# Fitting an antibody to an arginine-rich sheet

How does an antibody hold on to a surface where arginines sit beside exposed hydrophobic side chains? Charged groups are costly to take out of water unless they find partners, while nonpolar groups favor being covered. Our target, a FixG C-terminal immunoglobulin-like domain-containing protein from Erythrobacteraceae, poses both problems on neighboring strands.

Here is the target: MAVGLGPLEKSGTTASERKGLYLTLRNPYPGAHRFRAFVEEGSGIAAERVTILPSVSTIAPGANRRILVVVDGLVPGEEVRFRLCAERIEERRVSVHARVCSKLGVRRLRSAR

And here is the starting antibody Fv: VH: QVQLQESGAGLVKPSETLSLTCGVAGGSISNQLWSWIRQPPGKGLEWIGEIYGIDVTNYNPSLKSRVTISVDTSKSQFSLKLSSVTAADTAVYYCARESNLESAYDYFDYWGQGTLVTVSS VL: DIQMTQSPSILSASVGDRVTITCRASQSSSAIVAWYQQKPGKAPTLVIYDTSNLASGVPSRFSGTESGTEFTLTISSLQPDDFATYYCQQANMSTFTFGQGTKLEIK

Predicted starting complex, target first:
């Protein structure tokens, strides 16, 4: 059973230099586990531009954790797309990497004309 | 540690806008989630909304059309505006900080003293 | 959406009693995140976070547990300072909800 991260695709528009998007991370496993959320390397944005609150969390079995993803430093008219991924930490016994990613898009409106 | 203090007019006329400010001392206002929560007299708590940074907001759906939360970093303050008020908006209003720990869930670890706002003619 | 139901609404007890306050979420996937204590005219203060962890400075007589869809705040030996109103709180996907409160009164 794979980590739950929803929605699998989300986008947003802002008039300012920042945009936040909320995602939900679910622990499908029978025990409490630690999870991390991160920007997939090379997916479309430098990780330094993205803040994830929280980036690491312990989630009870079957429980959900909301995650706020904030993109910073948007210039007028900029559009970025990237993947935000989540995975269980310390999965040494798992031969297949249990990772799930959401495709995120943000766009800043051009300045008033 | 972090200290929060609400301020603003205690009396607001119906149909007008309720406006409150929370001063933040002993910590940075940036890179934190800040909330407004209210409590009608003799009743329970209702979360109004939150802000991160100066412009990332999330509001209670039941109030969303009337709520604006904003931050003034130069004054280390964040503010609540609630438009088109009625007597049902009479409450003690609290500002609060959400936890920034690597925890399973969000909760409020610091609260202001609260300020009563009465909506009356 | 998700409703939080506390019971009892009012609890009368004596110093030294073991008291239990419960909170039930309307959906099975929800968790009670925190318990708050509120005294008259004061702001709420955090007692329990993440279901069972004591907040800083909270006496060890307080504890939080869960069983199925029910969440429990227990005070093992009630002290005079513990008479207050208690609220449970959860976070769903994008909002916070509080229980309606339990007033703990001296008998």
């Amino acid at each position: 059973m794979a980590v739950g991260l929803g929605p699998l695709e989300k986008s947003g528009t802002t008039a300012s230099e920042r945009k936040g998007l909320y995602l939900t991370l679910r622990n499908p496993y029978p025990g409490a586990h630690r999870f991390r959320a991160f920007v997939e390397e090379g997916s479309g944005i430098a990780a330094e531009r993205v803040t994830i609150l929280p980036s690491v969390s312990t989630i009870a079995p079957g429980a959900n954790r909301r995650i706020l993803v904030v993109v910073d430093g948007l210039v007028p008219g900029e559009e970025v797309r990237f993947r935000l991924c989540a995975e269980r930490i310390e999965e040494r016994r798992v031969s297949v990497h249990a990772r799930v990613c959401s495709k995120l898009g943000v766009r800043r409106l051009r300045s008033a004309r | 540690q972090v200290q929060l203090q609400e301020s603003g007019a205690g009396l607001v006329k119906p149909s007008e806008t309720l406006s409150l400010t929370c001063g933040v001392a002993g910590g940075s206002i940036s890179n934190q989630l800040w909330s407004w929560i209210r409590q009608p007299p003799g009743k329970g708590l209702e979360w109004i909304g939150e802000i991160y940074g100066i412009d990332v907001t999330n509001y209670n759906p039941s109030l969303k059309s009337r709520v604006t939360i904003s931050v003034d970093t130069s004054k280390s303050q964040f503010s609540l505006k609630l438009s088109s008020v009625t007597a049902a908006d009479t409450a003690v209003y609290y500002c609060a900080r959400e936890s920034n720990l690597e925890s399973a869930y969000d909760y409020f670890d610091y609260w202001g003293q609260g300020t009563l706002v009465t909506v009356s003619s | 959406d998700i409703q939080m139901t506390q019971s009892p609404s009012i609890l009368s007890a004596s110093v030294g009693d073991r008291v239990t306050i419960t909170c039930r979420a309307s959906q099975s996937s929800s968790a009670i995140v925190a318990w708050y204590q509120q005294k008259p005219g004061k702001a709420p203060t955090l007692v329990i976070y993440d279901t069972s962890n004591l907040a800083s400075g909270v006496p060890s007589r307080f504890s939080g547990t869960e069983s199925g869809t029910e969440f429990t705040l227990t005070i093992s030996s009630l002290q005079p300072d513990d008479f207050a109103t208690y609220y449970c709180q959860q976070a769903n996907m994008s909002t916070f909800t509080f229980g309606q409160g339990t007033k703990l009164e001296i008998k």

Every structure and outcome here is computed, with designs judged by a prediction model's interface score and never by experiment. Numbering runs sequentially along each chain, without an antibody scheme. Binder residues carry VH or VL, and the rest belong to the target. We compare each design with the reference, meaning the best design so far.

## The center of the site and the CDR-H3 edge

We begin with VH Glu50Ile, in CDR-H2. The glutamate forms a salt bridge with Arg66 and a hydrogen bond to Tyr22. This design scores far below the reference, and the model cannot place the antibody with confidence. Isoleucine can supply neither interaction, which probably leaves Arg66 short of a partner.

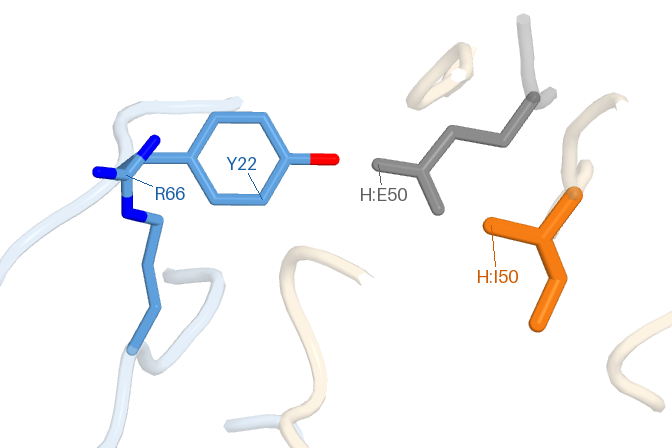
VH Glu50Ile, with the old side chain in gray, the new one in orange, and target Tyr22 and Arg66 in blue. Throughout, dashed lines are the polar contacts of just the one model drawn; the description keeps to bonds found in a majority of the models.

Now take VL Ser94Glu, in CDR-L3, where the serine only grazes Arg66. The design ranks better and becomes the reference. The glutamate lies against Tyr22 and its backbone hydrogen-bonds to Arg66, while VH Tyr105 settles against Arg65. A longer, acidic side chain plausibly suits this basic neighborhood.

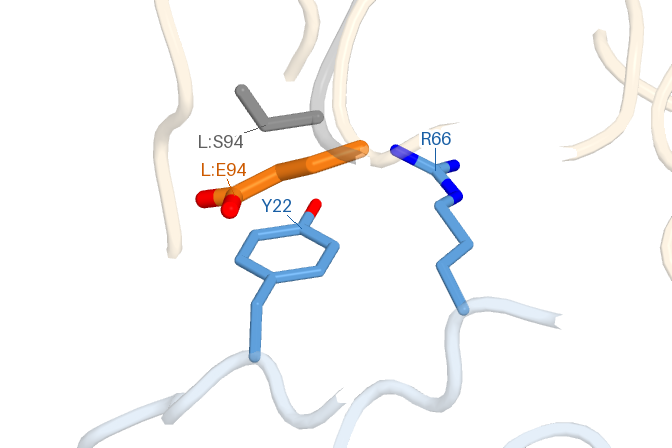
VL Ser94Glu beside target Tyr22 and Arg66.

In CDR-H3, VH Tyr105Asp replaces that tyrosine, which rests on Arg65 and hydrogen-bonds to the backbone of Ala60. The result is inferior by the score. Aspartate hardly reaches Arg65, and CDR-H2 loses some packing on Leu68 and Ser16. So a nearby arginine does not always call for an acid; here the ring's reach and flat face seem more useful.

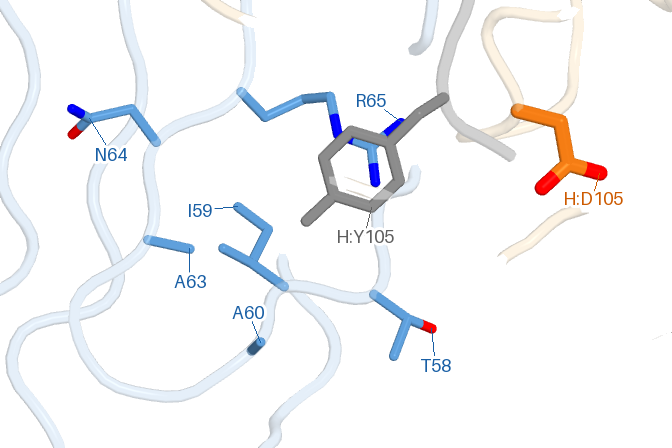
VH Tyr105Asp with target residues including Ala60 and Arg65.

VL Ile32Val trims a CDR-L1 residue that just brushes Ala60. It ranks about level with the reference, so we keep isoleucine. Valine has no consistent target contact, but there is apparently little to lose.

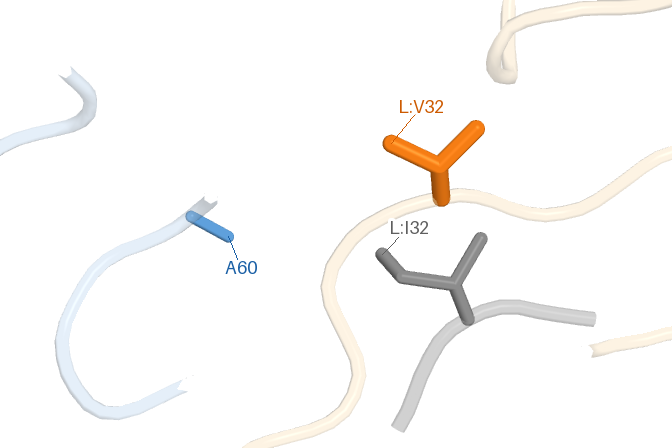
VL Ile32Val near target Ala60.

## The VL loops and CDR-H2

What about reversing a charge? VL Glu94Lys replaces the residue that lies on Tyr22 and bonds to Arg66 through its backbone. This design scores below the reference. Lysine loses both interactions and only skims Arg66, perhaps because like charges repel.

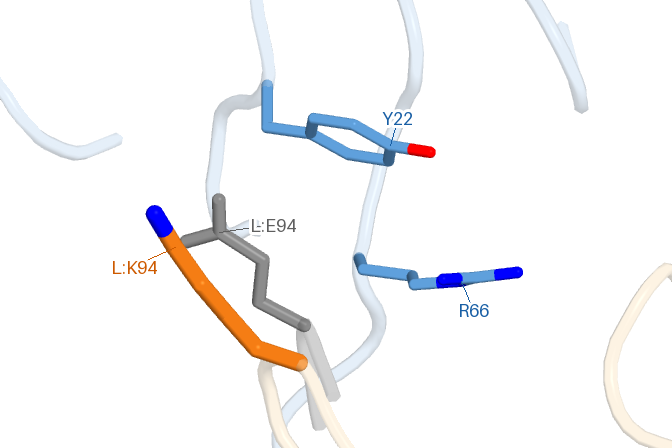
VL Glu94Lys with target Tyr22 and Arg66.

VL Ser30Asn changes a CDR-L1 serine that hydrogen-bonds to the backbone of Pro61 and touches Ala63. The ranking is essentially unchanged, and serine stays. Asparagine keeps the Ala63 contact without the hydrogen bond, suggesting that this bond is dispensable.

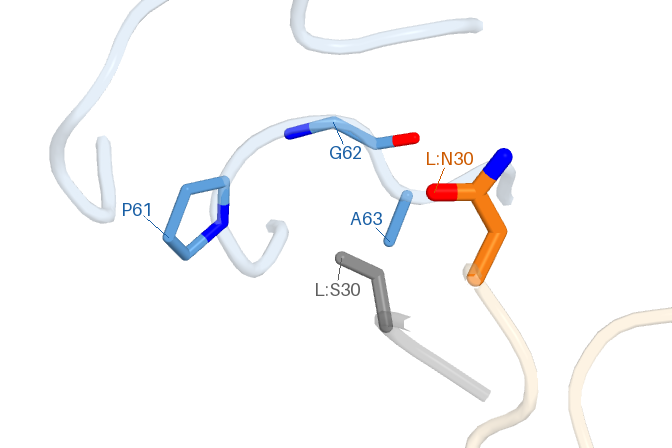
VL Ser30Asn beside target Pro61, Gly62 and Ala63.

With VH Tyr52Ala, we turn to the CDR-H2 ring covering Leu53, Leu68 and Val70. The design ranks worse. Alanine scarcely reaches that hydrophobic patch. VH Ile54 picks up contacts with Arg18, Thr51 and Val70, but VH Asp55 leaves Ser16 and VH Val56 leaves Leu68. The rearrangement seems unable to replace the ring.

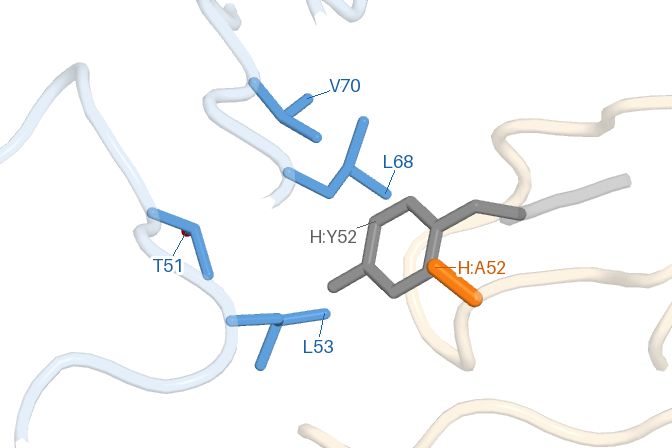
VH Tyr52Ala facing target Thr51, Leu53, Leu68 and Val70.

Back in CDR-L3, VL Glu94Pro again alters the residue contacting Tyr22 and Arg66. It is inferior by the score. The Tyr22 packing and the backbone hydrogen bond both disappear. Proline has no amide hydrogen or charge and restricts the backbone, and any of these could contribute.

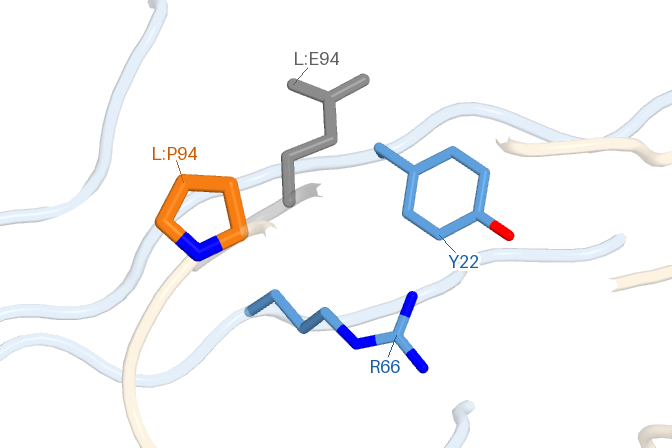
VL Glu94Pro near target Tyr22 and Arg66.

VH Glu50Trp puts a large aromatic in place of the acid that links Tyr22 and Arg66. This ranks far worse, with no reliable placement of the antibody. Since isoleucine and tryptophan differ so much in shape, the missing carboxylate is the simplest shared explanation.

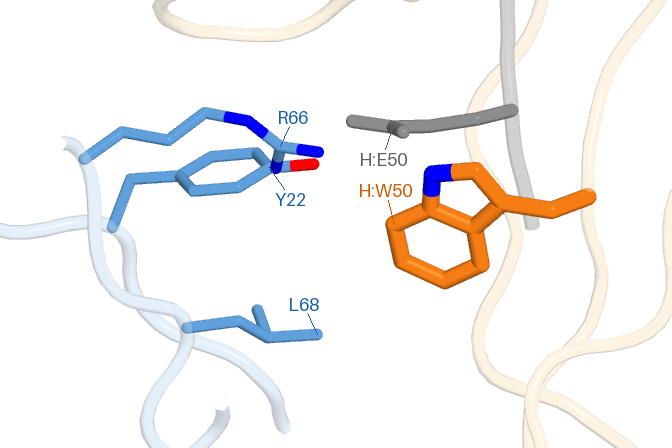
VH Glu50Trp with target Tyr22, Arg66 and Leu68.

VL Glu94Gln keeps roughly the shape of the glutamate at Tyr22 and Arg66 but removes its charge. The design scores below the reference. Glutamine retains the backbone bond to Arg66, yet no longer lies against Tyr22. Length alone appears insufficient, which points toward the negative charge.

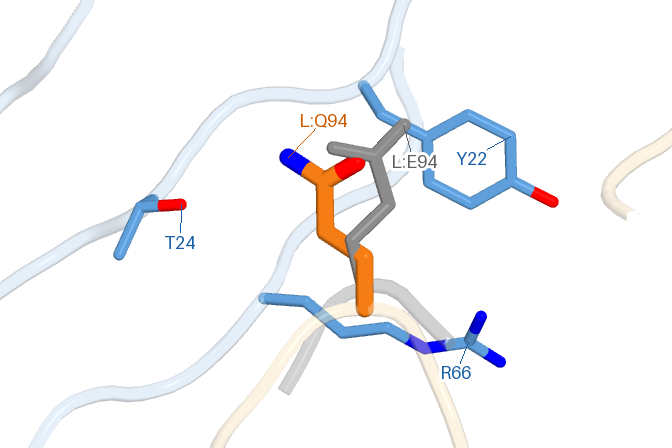
VL Glu94Gln alongside target Tyr22, Thr24 and Arg66.

Consider VH Ile54Pro, in CDR-H2, where isoleucine makes only glancing contact with Glu17 and Arg18. It is superior by the score, so the reference now carries VH Pro54 with VL Glu94. Proline itself merely grazes Arg18, and its contacts do not explain the gain. It may steady a useful loop shape.

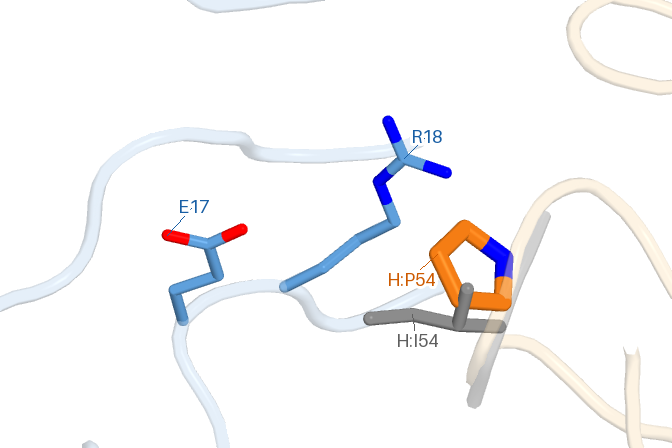
VH Ile54Pro near target Glu17 and Arg18.

On this new background we see VL Glu94Gln again. The glutamate here forms a salt bridge with Lys10 as well as resting on Tyr22. Once more, glutamine ranks worse. It holds no stable target contact, although neighboring VL Met93 gains one with Thr24. That strengthens the inference that charge matters here.

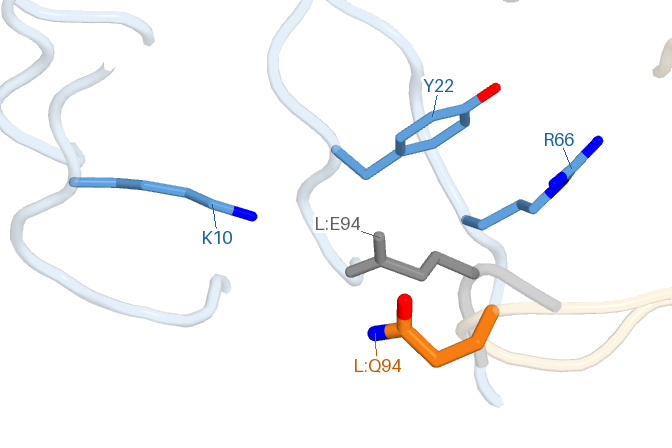
VL Glu94Gln with target Lys10, Tyr22 and Arg66.

VH Tyr52Gln offers a polar amide in place of the ring over Leu53, Leu68 and Val70. The design scores far below the reference, and its docking is uncertain. Like alanine, glutamine presumably cannot cover the patch. Burying a polar group there may explain why it fares even worse.

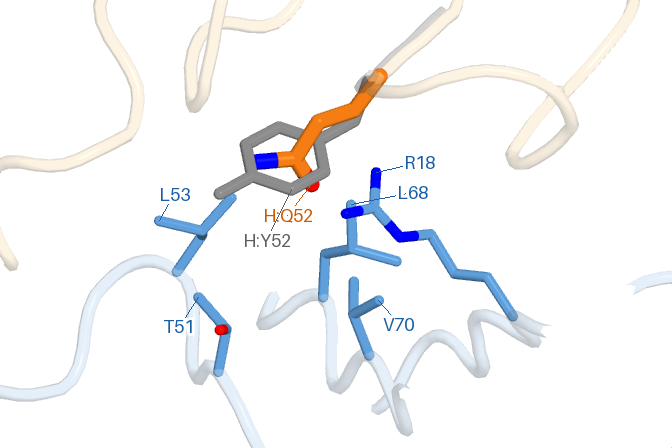
VH Tyr52Gln laid onto the earlier design's pose, with target Arg18, Thr51, Leu53, Leu68 and Val70.

## CDR-H3 and CDR-L3 along the arginine strand

VH Glu102Tyr changes a CDR-H3 residue that pairs with Arg34, lies against Val56 and Ser57, and bonds through its backbone to Arg65. The design scores about the same, and the reference stands. Tyrosine keeps no persistent target contact, while VL Met93 gains Thr24 and VH Asp55 loses its packing on Arg18. The contacts leave this tolerance unexplained.

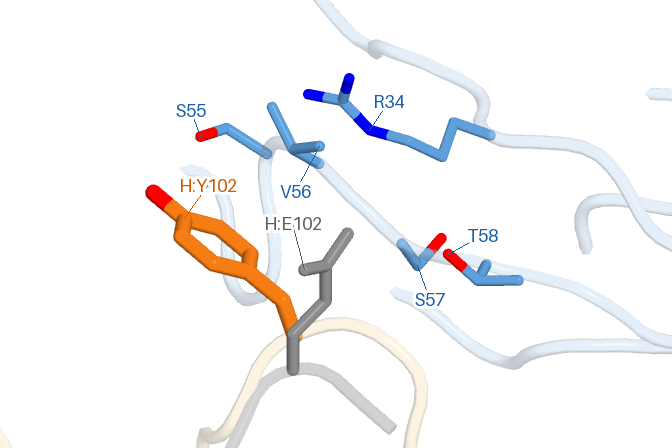
VH Glu102Tyr with target residues including Arg34, Val56 and Ser57.

The same exchange at the base of the loop, VH Glu98Tyr, replaces a salt-bridge partner of Arg66. This one is inferior by the score. Tyrosine hardly meets Arg66, and the antibody shifts, gaining contacts with Leu53 and Pro54 of the target while VH Glu102 loses Arg34 and Val56. The acid probably helps hold the antibody in register.

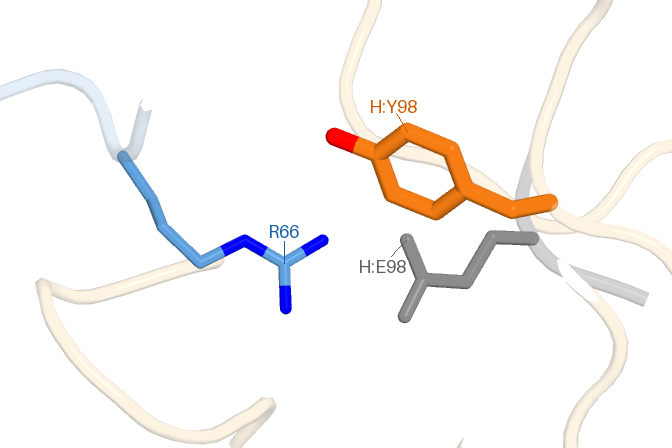
VH Glu98Tyr beside target Arg66.

VH Leu101Thr alters a CDR-H3 leucine with no consistent target contact. The design ranks far better, and the change joins the reference. The threonine's backbone hydrogen-bonds to Arg65, and VH Asn100 now bonds to that arginine too. VH Glu102 gains packing on Thr58, and VH Pro54 on Arg18. Because these gains involve the backbone and other residues, the smaller, polar side chain likely acts by letting the loop sit differently.

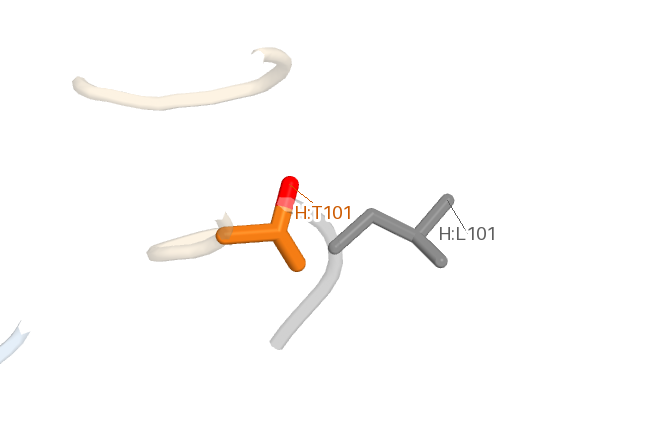
VH Leu101Thr, with no target residue close enough to be drawn.

In CDR-L3, VL Met93Glu replaces a methionine that touches Pro7, Tyr22 and Leu23 and bonds through its backbone to Arg66. It scores on a par with the reference, so methionine stays. Glutamate preserves the Tyr22 contact and the backbone bond, and trades the other packing for a salt bridge with Lys10. The exchange seems roughly even.

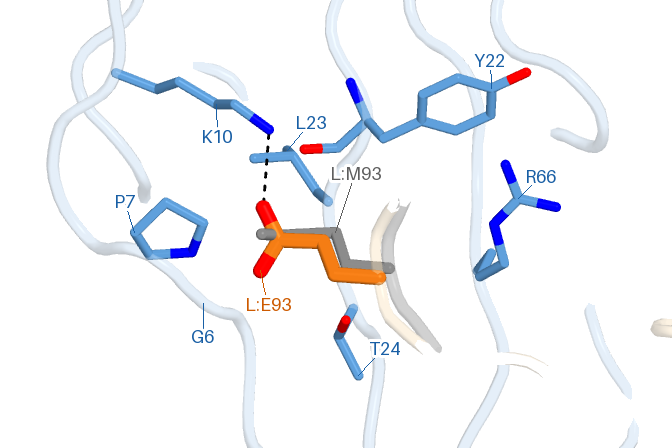
VL Met93Glu with target residues including Pro7, Lys10, Tyr22, Leu23 and Arg66.

## The interface as a whole

The best design combines VL Ser94Glu, VH Ile54Pro and VH Leu101Thr. It scores far above the start, and its interface is predicted with confidence.

Its sequence is: VH: QVQLQESGAGLVKPSETLSLTCGVAGGSISNQLWSWIRQPPGKGLEWIGEIYGPDVTNYNPSLKSRVTISVDTSKSQFSLKLSSVTAADTAVYYCARESNTESAYDYFDYWGQGTLVTVSS VL: DIQMTQSPSILSASVGDRVTITCRASQSSSAIVAWYQQKPGKAPTLVIYDTSNLASGVPSRFSGTESGTEFTLTISSLQPDDFATYYCQQANMETFTFGQGTKLEIK

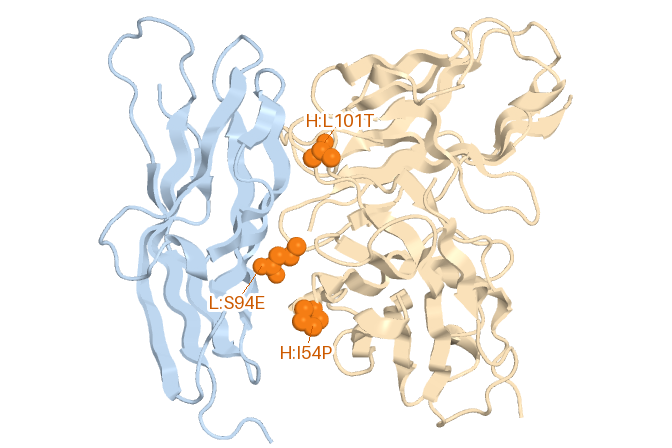
The whole final complex, with the target in pale blue, the binder in pale orange, and side chains that differ from the start as orange spheres.

So what does this target want? The predictions favor acids in particular places: VH Glu50 and VH Glu98 at Arg66, and VL Glu94 by Lys10 and Tyr22. They also favor aromatic rings, with VH Tyr52 over Leu53, Leu68 and Val70, and VH Tyr105 against Arg65. Proline at VH 54 and threonine at VH 101 are preferred to the larger hydrophobic residues they replace, probably for the loop shapes they allow.

There is some freedom at VL 30, VL 32, VL 93 and VH 102, at least for the changes tried. For better predicted binding, avoid putting hydrophobic bulk in place of the acids at Arg66, neutralizing or reversing the charge at VL 94, or exchanging either tyrosine for a smaller, nonaromatic side chain.